The target is a secretion system C-terminal sorting domain-containing protein from Robiginitalea, and the chain used here may be only one domain of it. Sorting domains of this family typically mark proteins for export by the bacterial type IX secretion system. The binder is a nanobody, numbered straight along its chain rather than by an antibody scheme.

Target sequence: MKQIYLLLFFMGTFGLAAQQTDAVAGSGEARIRLHPNPATANVVYIESDSAAPKTVRVYDLFGKVVLERRLSGDALAIDLLVPGVYMVRVEQKGRYATKKLVVR
Starting nanobody: QVQLVESGGGLVQAGDSLTLSCAASGRTSSIFLMGWFRQHPGKEREFVASIFWSDGDTYYADSVKGRFTISRDDVKNMVYLQMNSLKPEDTAVYYCAAVIEEGGILTLGDYLYWGQGTQVTVSS

In silico complex, binder last:
Amino acid sequence: MKQIYLLLFFMGTFGLAAQQTDAVAGSGEARIRLHPNPATANVVYIESDSAAPKTVRVYDLFGKVVLERRLSGDALAIDLLVPGVYMVRVEQKGRYATKKLVVR
Amino acid sequence: QVQLVESGGGLVQAGDSLTLSCAASGRTSSIFLMGWFRQHPGKEREFVASIFWSDGDTYYADSVKGRFTISRDDVKNMVYLQMNSLKPEDTAVYYCAAVIEEGGILTLGDYLYWGQGTQVTVSS
């Protein structure tokens, strides 16, 4: 039997969900560029001002994580993504950014 | 640290129109998108419509395309759902949702905010 409580928590949380925030040095919005967008090939590039690794999560419009990667460079393989609209969350050095990604 | 308050739900007849409103308050300067989900009795929450804050682009579930329109007032941090040609199948609790790109390191899944929901009932 699948453990559906995690999926229900992510998709069906009731009322006011508790917000959990860790205090970490270097917080704030990351300056990133995501290109090409729209994406027409199997790779997009996530560029920033830092060479530090990036943790990347891609969400569909339903809020489901459909791709998760830790990148040491800029290239994100997206061959597993069907055409559609996605939200890309990038975390680097305690900073984050969210970008729309259109896959064609 | 965003609060969402839905309003505008009610009982209507098939074919009627209804407008839902969602007011966002708190730390709203970093809204990435806002949208609407709905939950039918005994079912999981499903996507209805969304609007991206940066470019105003809108997206709809197939079941509501052509009948529902999402819009925003980014000065007032409001999002609206105009629902036309309502059907009994549209009966659900409608939830406003927001995605925030706010600073700080967050644990998995922590940047999605929900309102309390507003009931829409469409009688035949």

The site is largely a strand surface with mixed chemistry. Target Met87 and Val85 offer greasy patches, Tyr59 and Tyr96 aromatic ones, and Arg89, Lys99 and Lys100 positive charge, while a nearby loop presents Leu61, Phe62 and Gly63. In the starting model, binder Phe32 (CDR1) lay against Met87, Thr98, Lys99 and Lys100. Phe52 and Tyr59 (CDR2) covered Leu61 and Val85, and Asp55 and Asp57 formed salt bridges with Lys100. Framework Phe37 and Phe47 met Phe62. In CDR3, Val99 touched Met87 and Tyr111 covered target Tyr59 and Arg89, but Glu101 sat near the like-charged Glu29.

Structures and binding effects alike are plausible estimates from a structure prediction model; nothing here was measured. Each variant below was compared with the reference, meaning the best design so far.

The first variant carried Phe32Gln + Glu102Tyr, in CDR1 and CDR3. It was predicted to weaken binding, so the reference stayed. Phe32 had covered Met87 and the Thr98–Lys100 stretch, while Glu102 only grazed Tyr96. The variant's pose was unreliable, so its new contacts are unknown. Polar glutamine probably suited the greasy part of this patch less well, though the two mutations were not separated.

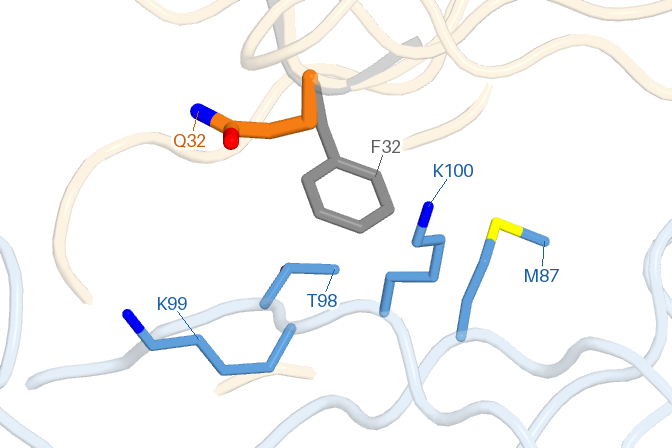
Phe32Gln, old side chain gray and new one orange, laid onto the earlier pose beside target Met87, Thr98, Lys99 and Lys100 in blue. Here and below, any dashes link polar atoms that lie close in one sampled model; a bond that most other predictions lack is treated as absent in the text.

Next came Asp55Ala + Asp110Tyr, in CDR2 and CDR3. This pair underperformed the reference in silico and was dropped. Asp55 had formed a salt bridge with target Lys100; Asp110 had no lasting contact. Alanine cannot carry the charge for that bridge, a likely but unproven cause, since the model did not settle on a trustworthy pose.

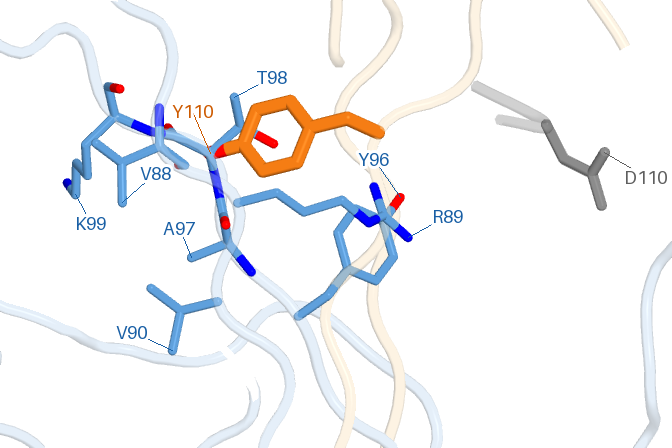
Asp110Tyr laid onto the earlier pose, with target residues including Arg89, Tyr96 and Thr98.

Ile105Thr + Tyr111Leu changed two CDR3 positions. The variant was computed to be favorable and became the reference. Ile105 had only brushed Glu91, whereas the backbone of Thr105 hydrogen-bonded to Arg89. Leu111 kept contact with Arg89 but gave up target Tyr59. The pose moved, and Glu101 gained contacts with Ala97 and Thr98, including a side-chain hydrogen bond to the Thr98 backbone. Those added polar contacts may have helped; the share of each mutation is unknown.

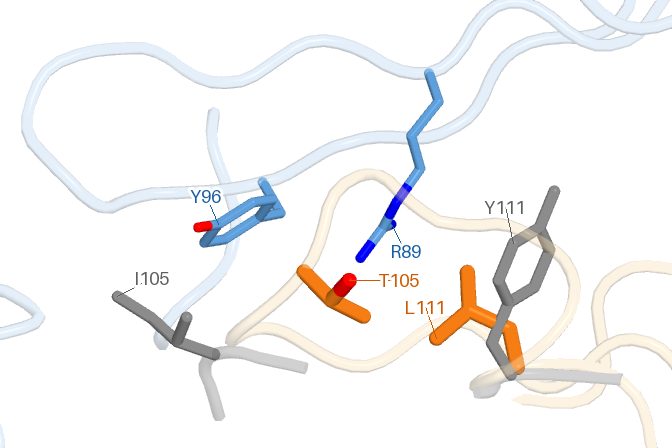
Ile105Thr + Tyr111Leu, with the old binder laid onto the new pose near target Arg89 and Tyr96.

Thr105Ser then trimmed the same CDR3 position by one methyl group. It outperformed the reference in silico and was carried forward. The backbone hydrogen bond to target Arg89 was present before and after, so the listed contacts do not explain the gain. A smaller side chain may simply have fitted more easily.

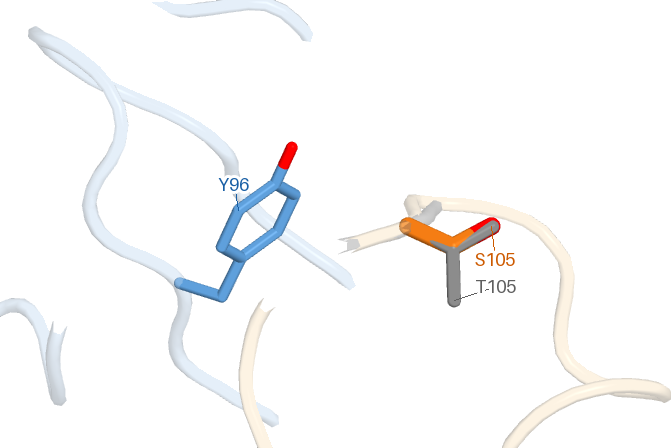
Thr105Ser, shown beside target Tyr96.

Val99Lys altered the start of CDR3 on its own. It was computed to be strongly unfavorable, and the reference held. Valine had made light contact with target Met87; the lysine variant gave no dependable pose. Placing a positive charge beside a greasy methionine, on a surface already rich in lysine and arginine, is a plausible reason.

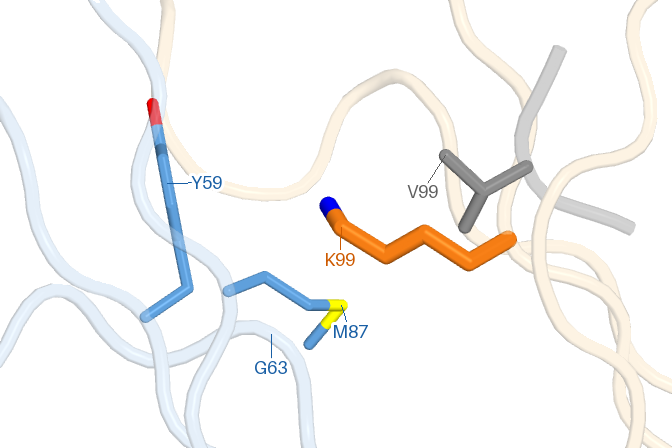
Val99Lys, with target Tyr59, Gly63 and Met87.

Phe32Leu + Leu111Pro returned to CDR1 and the far part of CDR3. Binding was predicted to weaken greatly, and the variant was set aside. Phe32 had covered Met87, Thr98, Lys99 and Lys100, and Leu111 had rested on Arg89. Leucine is greasy but lacks the aromatic ring, while proline stiffens the loop; either could have contributed, and the unreliable pose cannot say which.

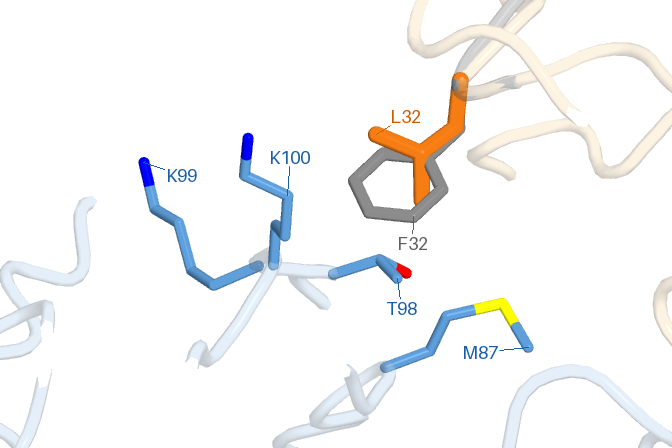
Phe32Leu laid onto the earlier pose, near target Met87, Thr98, Lys99 and Lys100.

Phe32Tyr + Ser50His paired CDR1 with CDR2. This variant underperformed the reference by a wide margin in silico, so nothing changed. Tyrosine keeps the ring of Phe32 but adds a hydroxyl, and histidine is much bulkier than Ser50, which had only skimmed Leu61. Without a reliable pose, the contacts cannot explain the large loss or assign it to one mutation.

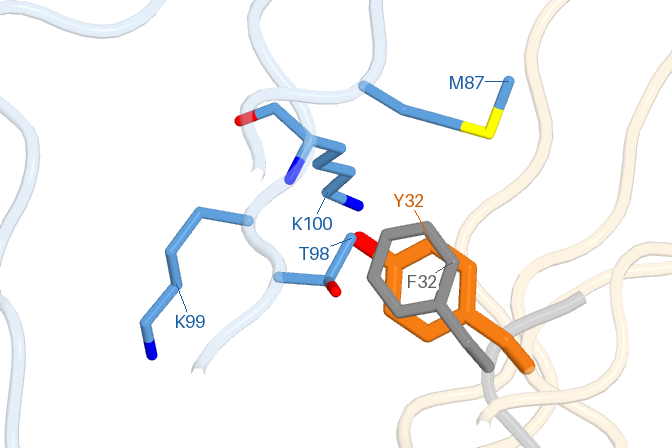
Phe32Tyr, beside target Met87, Thr98, Lys99 and Lys100.

Gly104Ile + Leu106Asn modified the middle of CDR3. The pair was predicted to weaken binding and was not kept. Ile104 gained a backbone hydrogen bond to Tyr96, and Asn106 gained one to Arg57 while retaining that to Tyr59. However, Asn106 lost the contacts Leu106 had made with Thr55, Val90 and Glu91, and Glu102 lost its backbone bond to Arg89. The smaller, polar asparagine probably covered the surface less well than leucine.

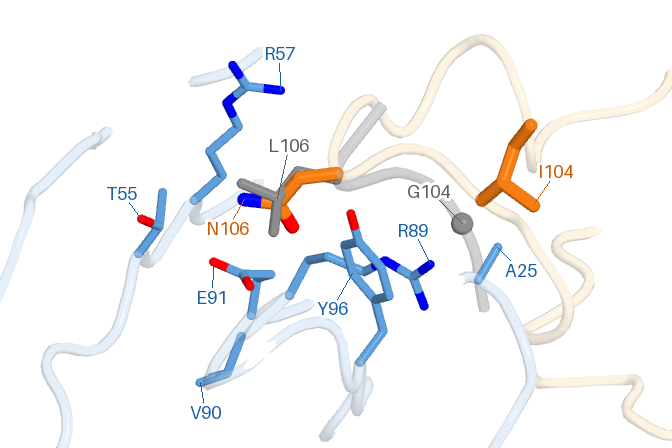
Gly104Ile + Leu106Asn, with target residues including Arg57, Arg89, Glu91 and Tyr96.

Ser105Trp + Leu111Glu also fell within CDR3. It was computed to be highly unfavorable, leaving the reference in place. Trp105 spread over Arg89 and Tyr96 but lost the backbone hydrogen bond to Arg89, and Glu111 made no lasting contact where Leu111 had touched that arginine. The pose shifted as well. Tryptophan's bulk may have pushed the loop out of place, though the pair was not separated.

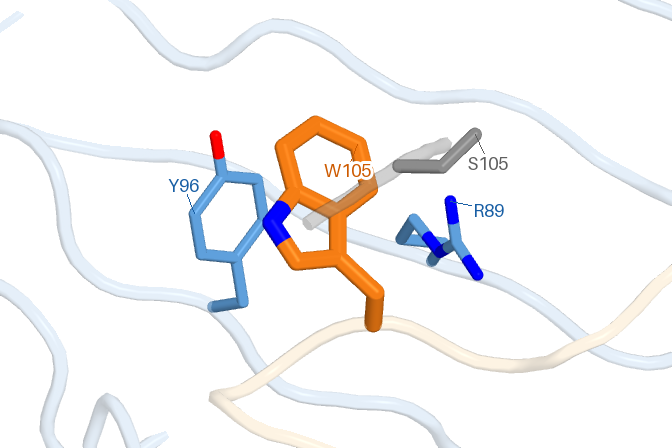
Ser105Trp, with the old binder laid onto the new pose near target Arg89 and Tyr96.

Phe52Glu + Leu108Lys joined CDR2 to CDR3. Binding was predicted to weaken severely, and the reference survived. Phe52 had covered Leu61, Val85 and Lys100; Leu108 had rested on target Tyr59 and Met87, with a backbone hydrogen bond to Tyr59. Both mutations put charge where greasy side chains had been, a likely penalty, although no dependable pose showed the replacements.

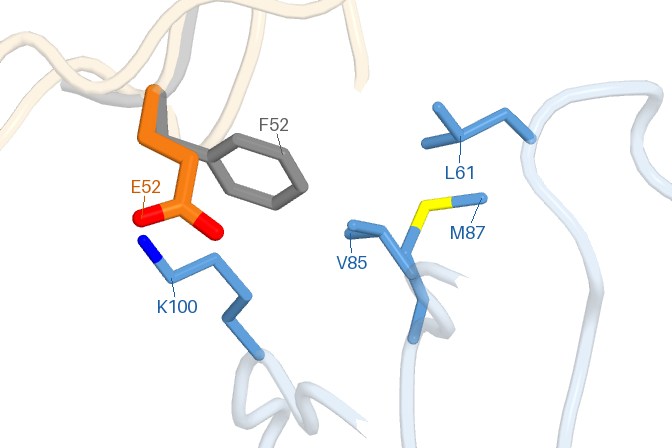
Phe52Glu laid onto the earlier pose, near target Leu61, Val85, Met87 and Lys100.

Gly104Tyr + Ser105Asp changed neighbors in CDR3. The variant underperformed in silico and was discarded. Tyr104 only grazed Arg89, and Asp105 lost the backbone hydrogen bond to that residue. As the pose shifted, Glu101 also lost its contacts with Ala97 and Thr98. The large tyrosine in place of glycine may have disturbed the loop, but the aspartate could equally be involved.

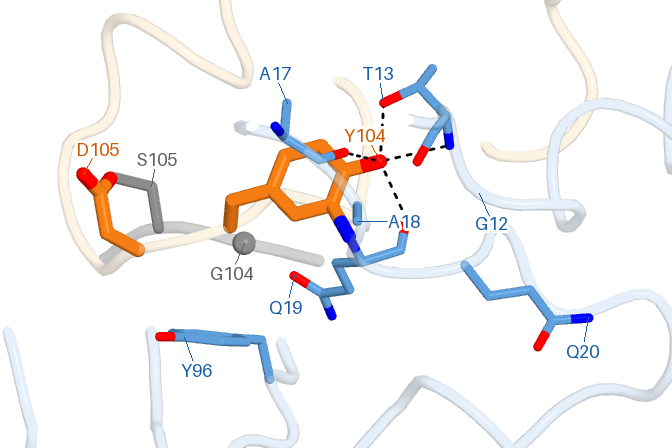
Gly104Tyr + Ser105Asp, with the old binder laid onto the new pose and target residues including Tyr96.

Phe32Trp tested the CDR1 position alone. It was computed to be unfavorable, and phenylalanine remained. Trp32 still covered Met87, Thr98, Lys99 and Lys100, and its side chain even gained a hydrogen bond to the Thr98 backbone. The contacts therefore do not account for the loss; the larger ring system, which came with a shifted pose, may have fitted less comfortably.

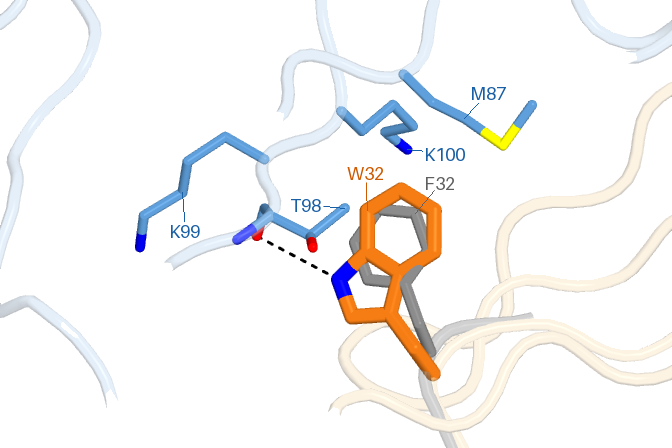
Phe32Trp, beside target Met87, Thr98, Lys99 and Lys100.

Thr107Pro + Leu112Phe lay in the later part of CDR3. This pair was predicted to strengthen binding greatly and became the reference. Thr107 gave up a hydrogen bond to Arg57, while Phe112 reached Phe62 and Gly63, which Leu112 had not. In the shifted pose, the backbones of Ile100 and Glu101 gained hydrogen bonds to the target strand, and Glu101 no longer crowded Glu29. An aromatic residue meeting Phe62 is a sensible partial reason, but proline's share is unresolved.

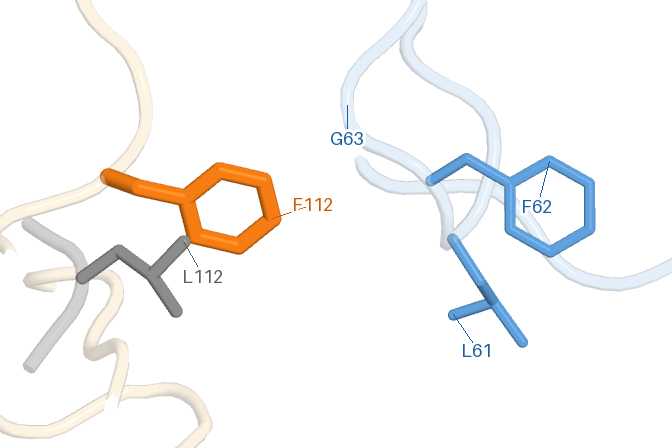
Leu112Phe, beside target Leu61, Phe62 and Gly63.

Glu101Phe + Phe112Tyr followed, again in CDR3. It was computed to be unfavorable and was rejected. Phe101 kept the backbone pairing with Thr98. Tyr112 gained a side-chain hydrogen bond to the Leu61 backbone and stayed on Gly63, but lost Phe62. The more polar tyrosine may have suited that greasy contact less well, though the effect of Glu101Phe was not isolated.

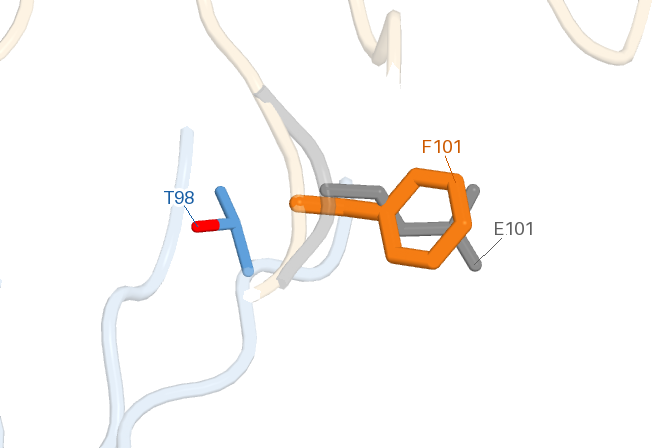
Glu101Phe, with the old binder laid onto the new pose near target Thr98.

Phe32Asn + Leu111Ser shortened side chains in CDR1 and CDR3. The variant underperformed the reference by a large margin in silico. Phe32 had its usual cover over Met87 and Thr98–Lys100, and Leu111 now rested on target Tyr59 and Met87. Small polar residues probably filled these greasy contacts poorly, but the pose was too uncertain to confirm it. The reference was unchanged.

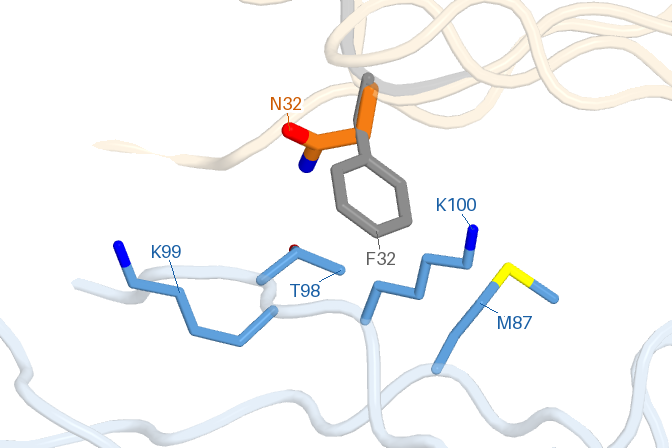
Phe32Asn laid onto the earlier pose, near target Met87, Thr98, Lys99 and Lys100.

Ile100Phe + Gly109Pro altered both arms of CDR3. The pair outperformed the reference in silico and replaced it. Phe100 kept its backbone hydrogen bond to Thr98 but lost the one to Arg89. Pro109, where glycine had made no lasting contact, settled on Tyr96 and gained a backbone hydrogen bond to Arg89. Proline's greasy ring against an aromatic residue may have helped, though Phe100 could also have contributed.

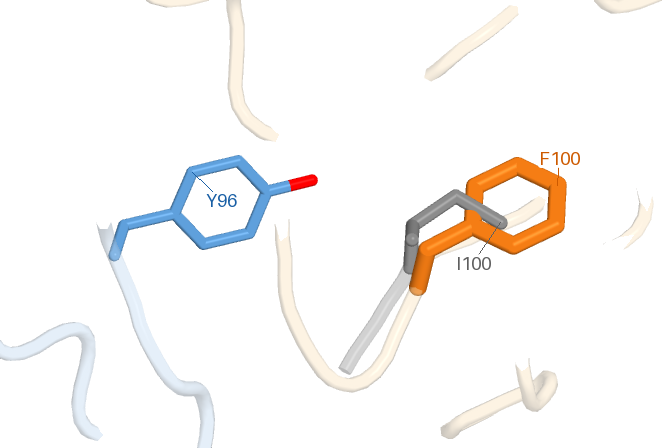
Ile100Phe, shown beside target Tyr96.

Val99Lys + Leu111Asp placed opposite charges in CDR3. Binding was predicted to weaken greatly, so the variant was abandoned. Lys99 did rest on Met87, and in the shifted pose Asp110 formed salt bridges with Arg57 and Arg89. Yet Asp111 lost Leu111's contacts with target Tyr59 and Met87, and Pro109 lost both Arg89 and Tyr96. The new charge pairs apparently did not repay the lost greasy contact.

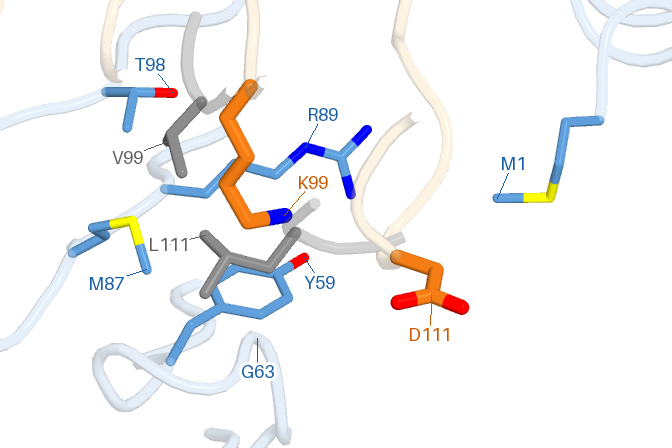
Val99Lys + Leu111Asp, with target residues including Tyr59, Met87 and Arg89.

Gly103Val was a single mutation in CDR3. It was predicted to weaken binding, and glycine stayed. Gly103 had paired backbone to backbone with Tyr96; Val103 instead touched Tyr96 through side-chain packing, and the pose shifted. The added bulk probably interfered with the close backbone pairing.

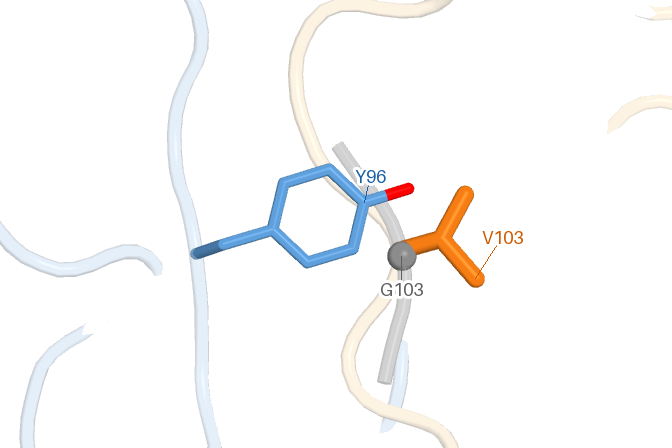
Gly103Val, beside target Tyr96.

Leu111Met + Phe112Trp changed adjacent CDR3 positions. The variant was computed to be unfavorable and was not adopted. Met111 kept contact with target Tyr59 and Met87, but Trp112 lost Phe112's firm contact with Phe62 and Gly63, only grazing its surroundings. Tryptophan may have been too large for this spot, although methionine's effect was not tested alone.

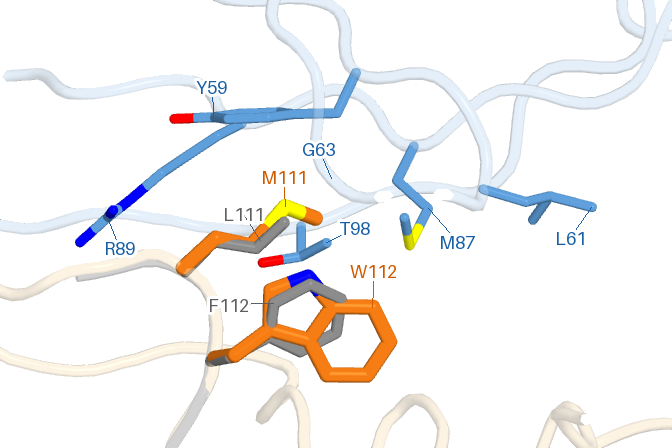
Leu111Met + Phe112Trp, with the old binder laid onto the new pose and target residues including Tyr59, Leu61, Gly63 and Met87.

The overall best was therefore the variant that introduced Ile100Phe + Gly109Pro on top of the earlier accepted mutations. It was computed to be far more favorable than the starting nanobody, with a confidently modelled interface.

Best design: QVQLVESGGGLVQAGDSLTLSCAASGRTSSIFLMGWFRQHPGKEREFVASIFWSDGDTYYADSVKGRFTISRDDVKNMVYLQMNSLKPEDTAVYYCAAVFEEGGSLPLPDLFYWGQGTQVTVSS

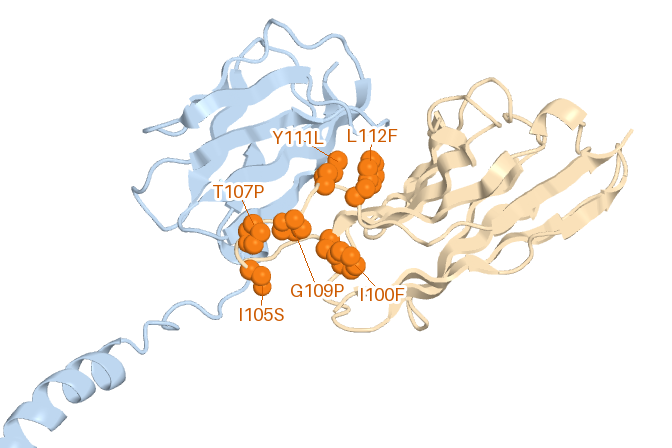
The whole complex, target pale blue and binder pale orange, with side chains that differ from the start as orange spheres.

The predictions favor a binder that lays greasy, mostly aromatic side chains on this site and lets the CDR3 backbone pair with the target strand. At position 32, phenylalanine is favored over every replacement tried, but only tryptophan was tested alone. Phe52 appears to want a greasy ring over Leu61, Val85 and Met87, and Val99 should stay uncharged beside Met87.

In CDR3, position 111 favors leucine against target Tyr59 and Met87; proline, serine and acidic residues there all came in strongly unfavorable pairs. Position 112 favors phenylalanine against Phe62 and Gly63, with tyrosine and tryptophan both appearing in weaker pairs. Gly103 should stay small so its backbone can meet Tyr96, and Gly104 probably should too. Serine is favored at 105, though its contacts do not show why. Pro109 looks useful against Tyr96 and Arg89, with its credit shared with Phe100.

Asp55 and Asp57 offer fitting negative charge to Lys100, although Asp55 was changed only alongside another residue and Asp57 never was. The main things to avoid are charge on the greasy contacts, bulk where CDR3 runs close to the strand, and trading a well-packed side chain for a new polar contact.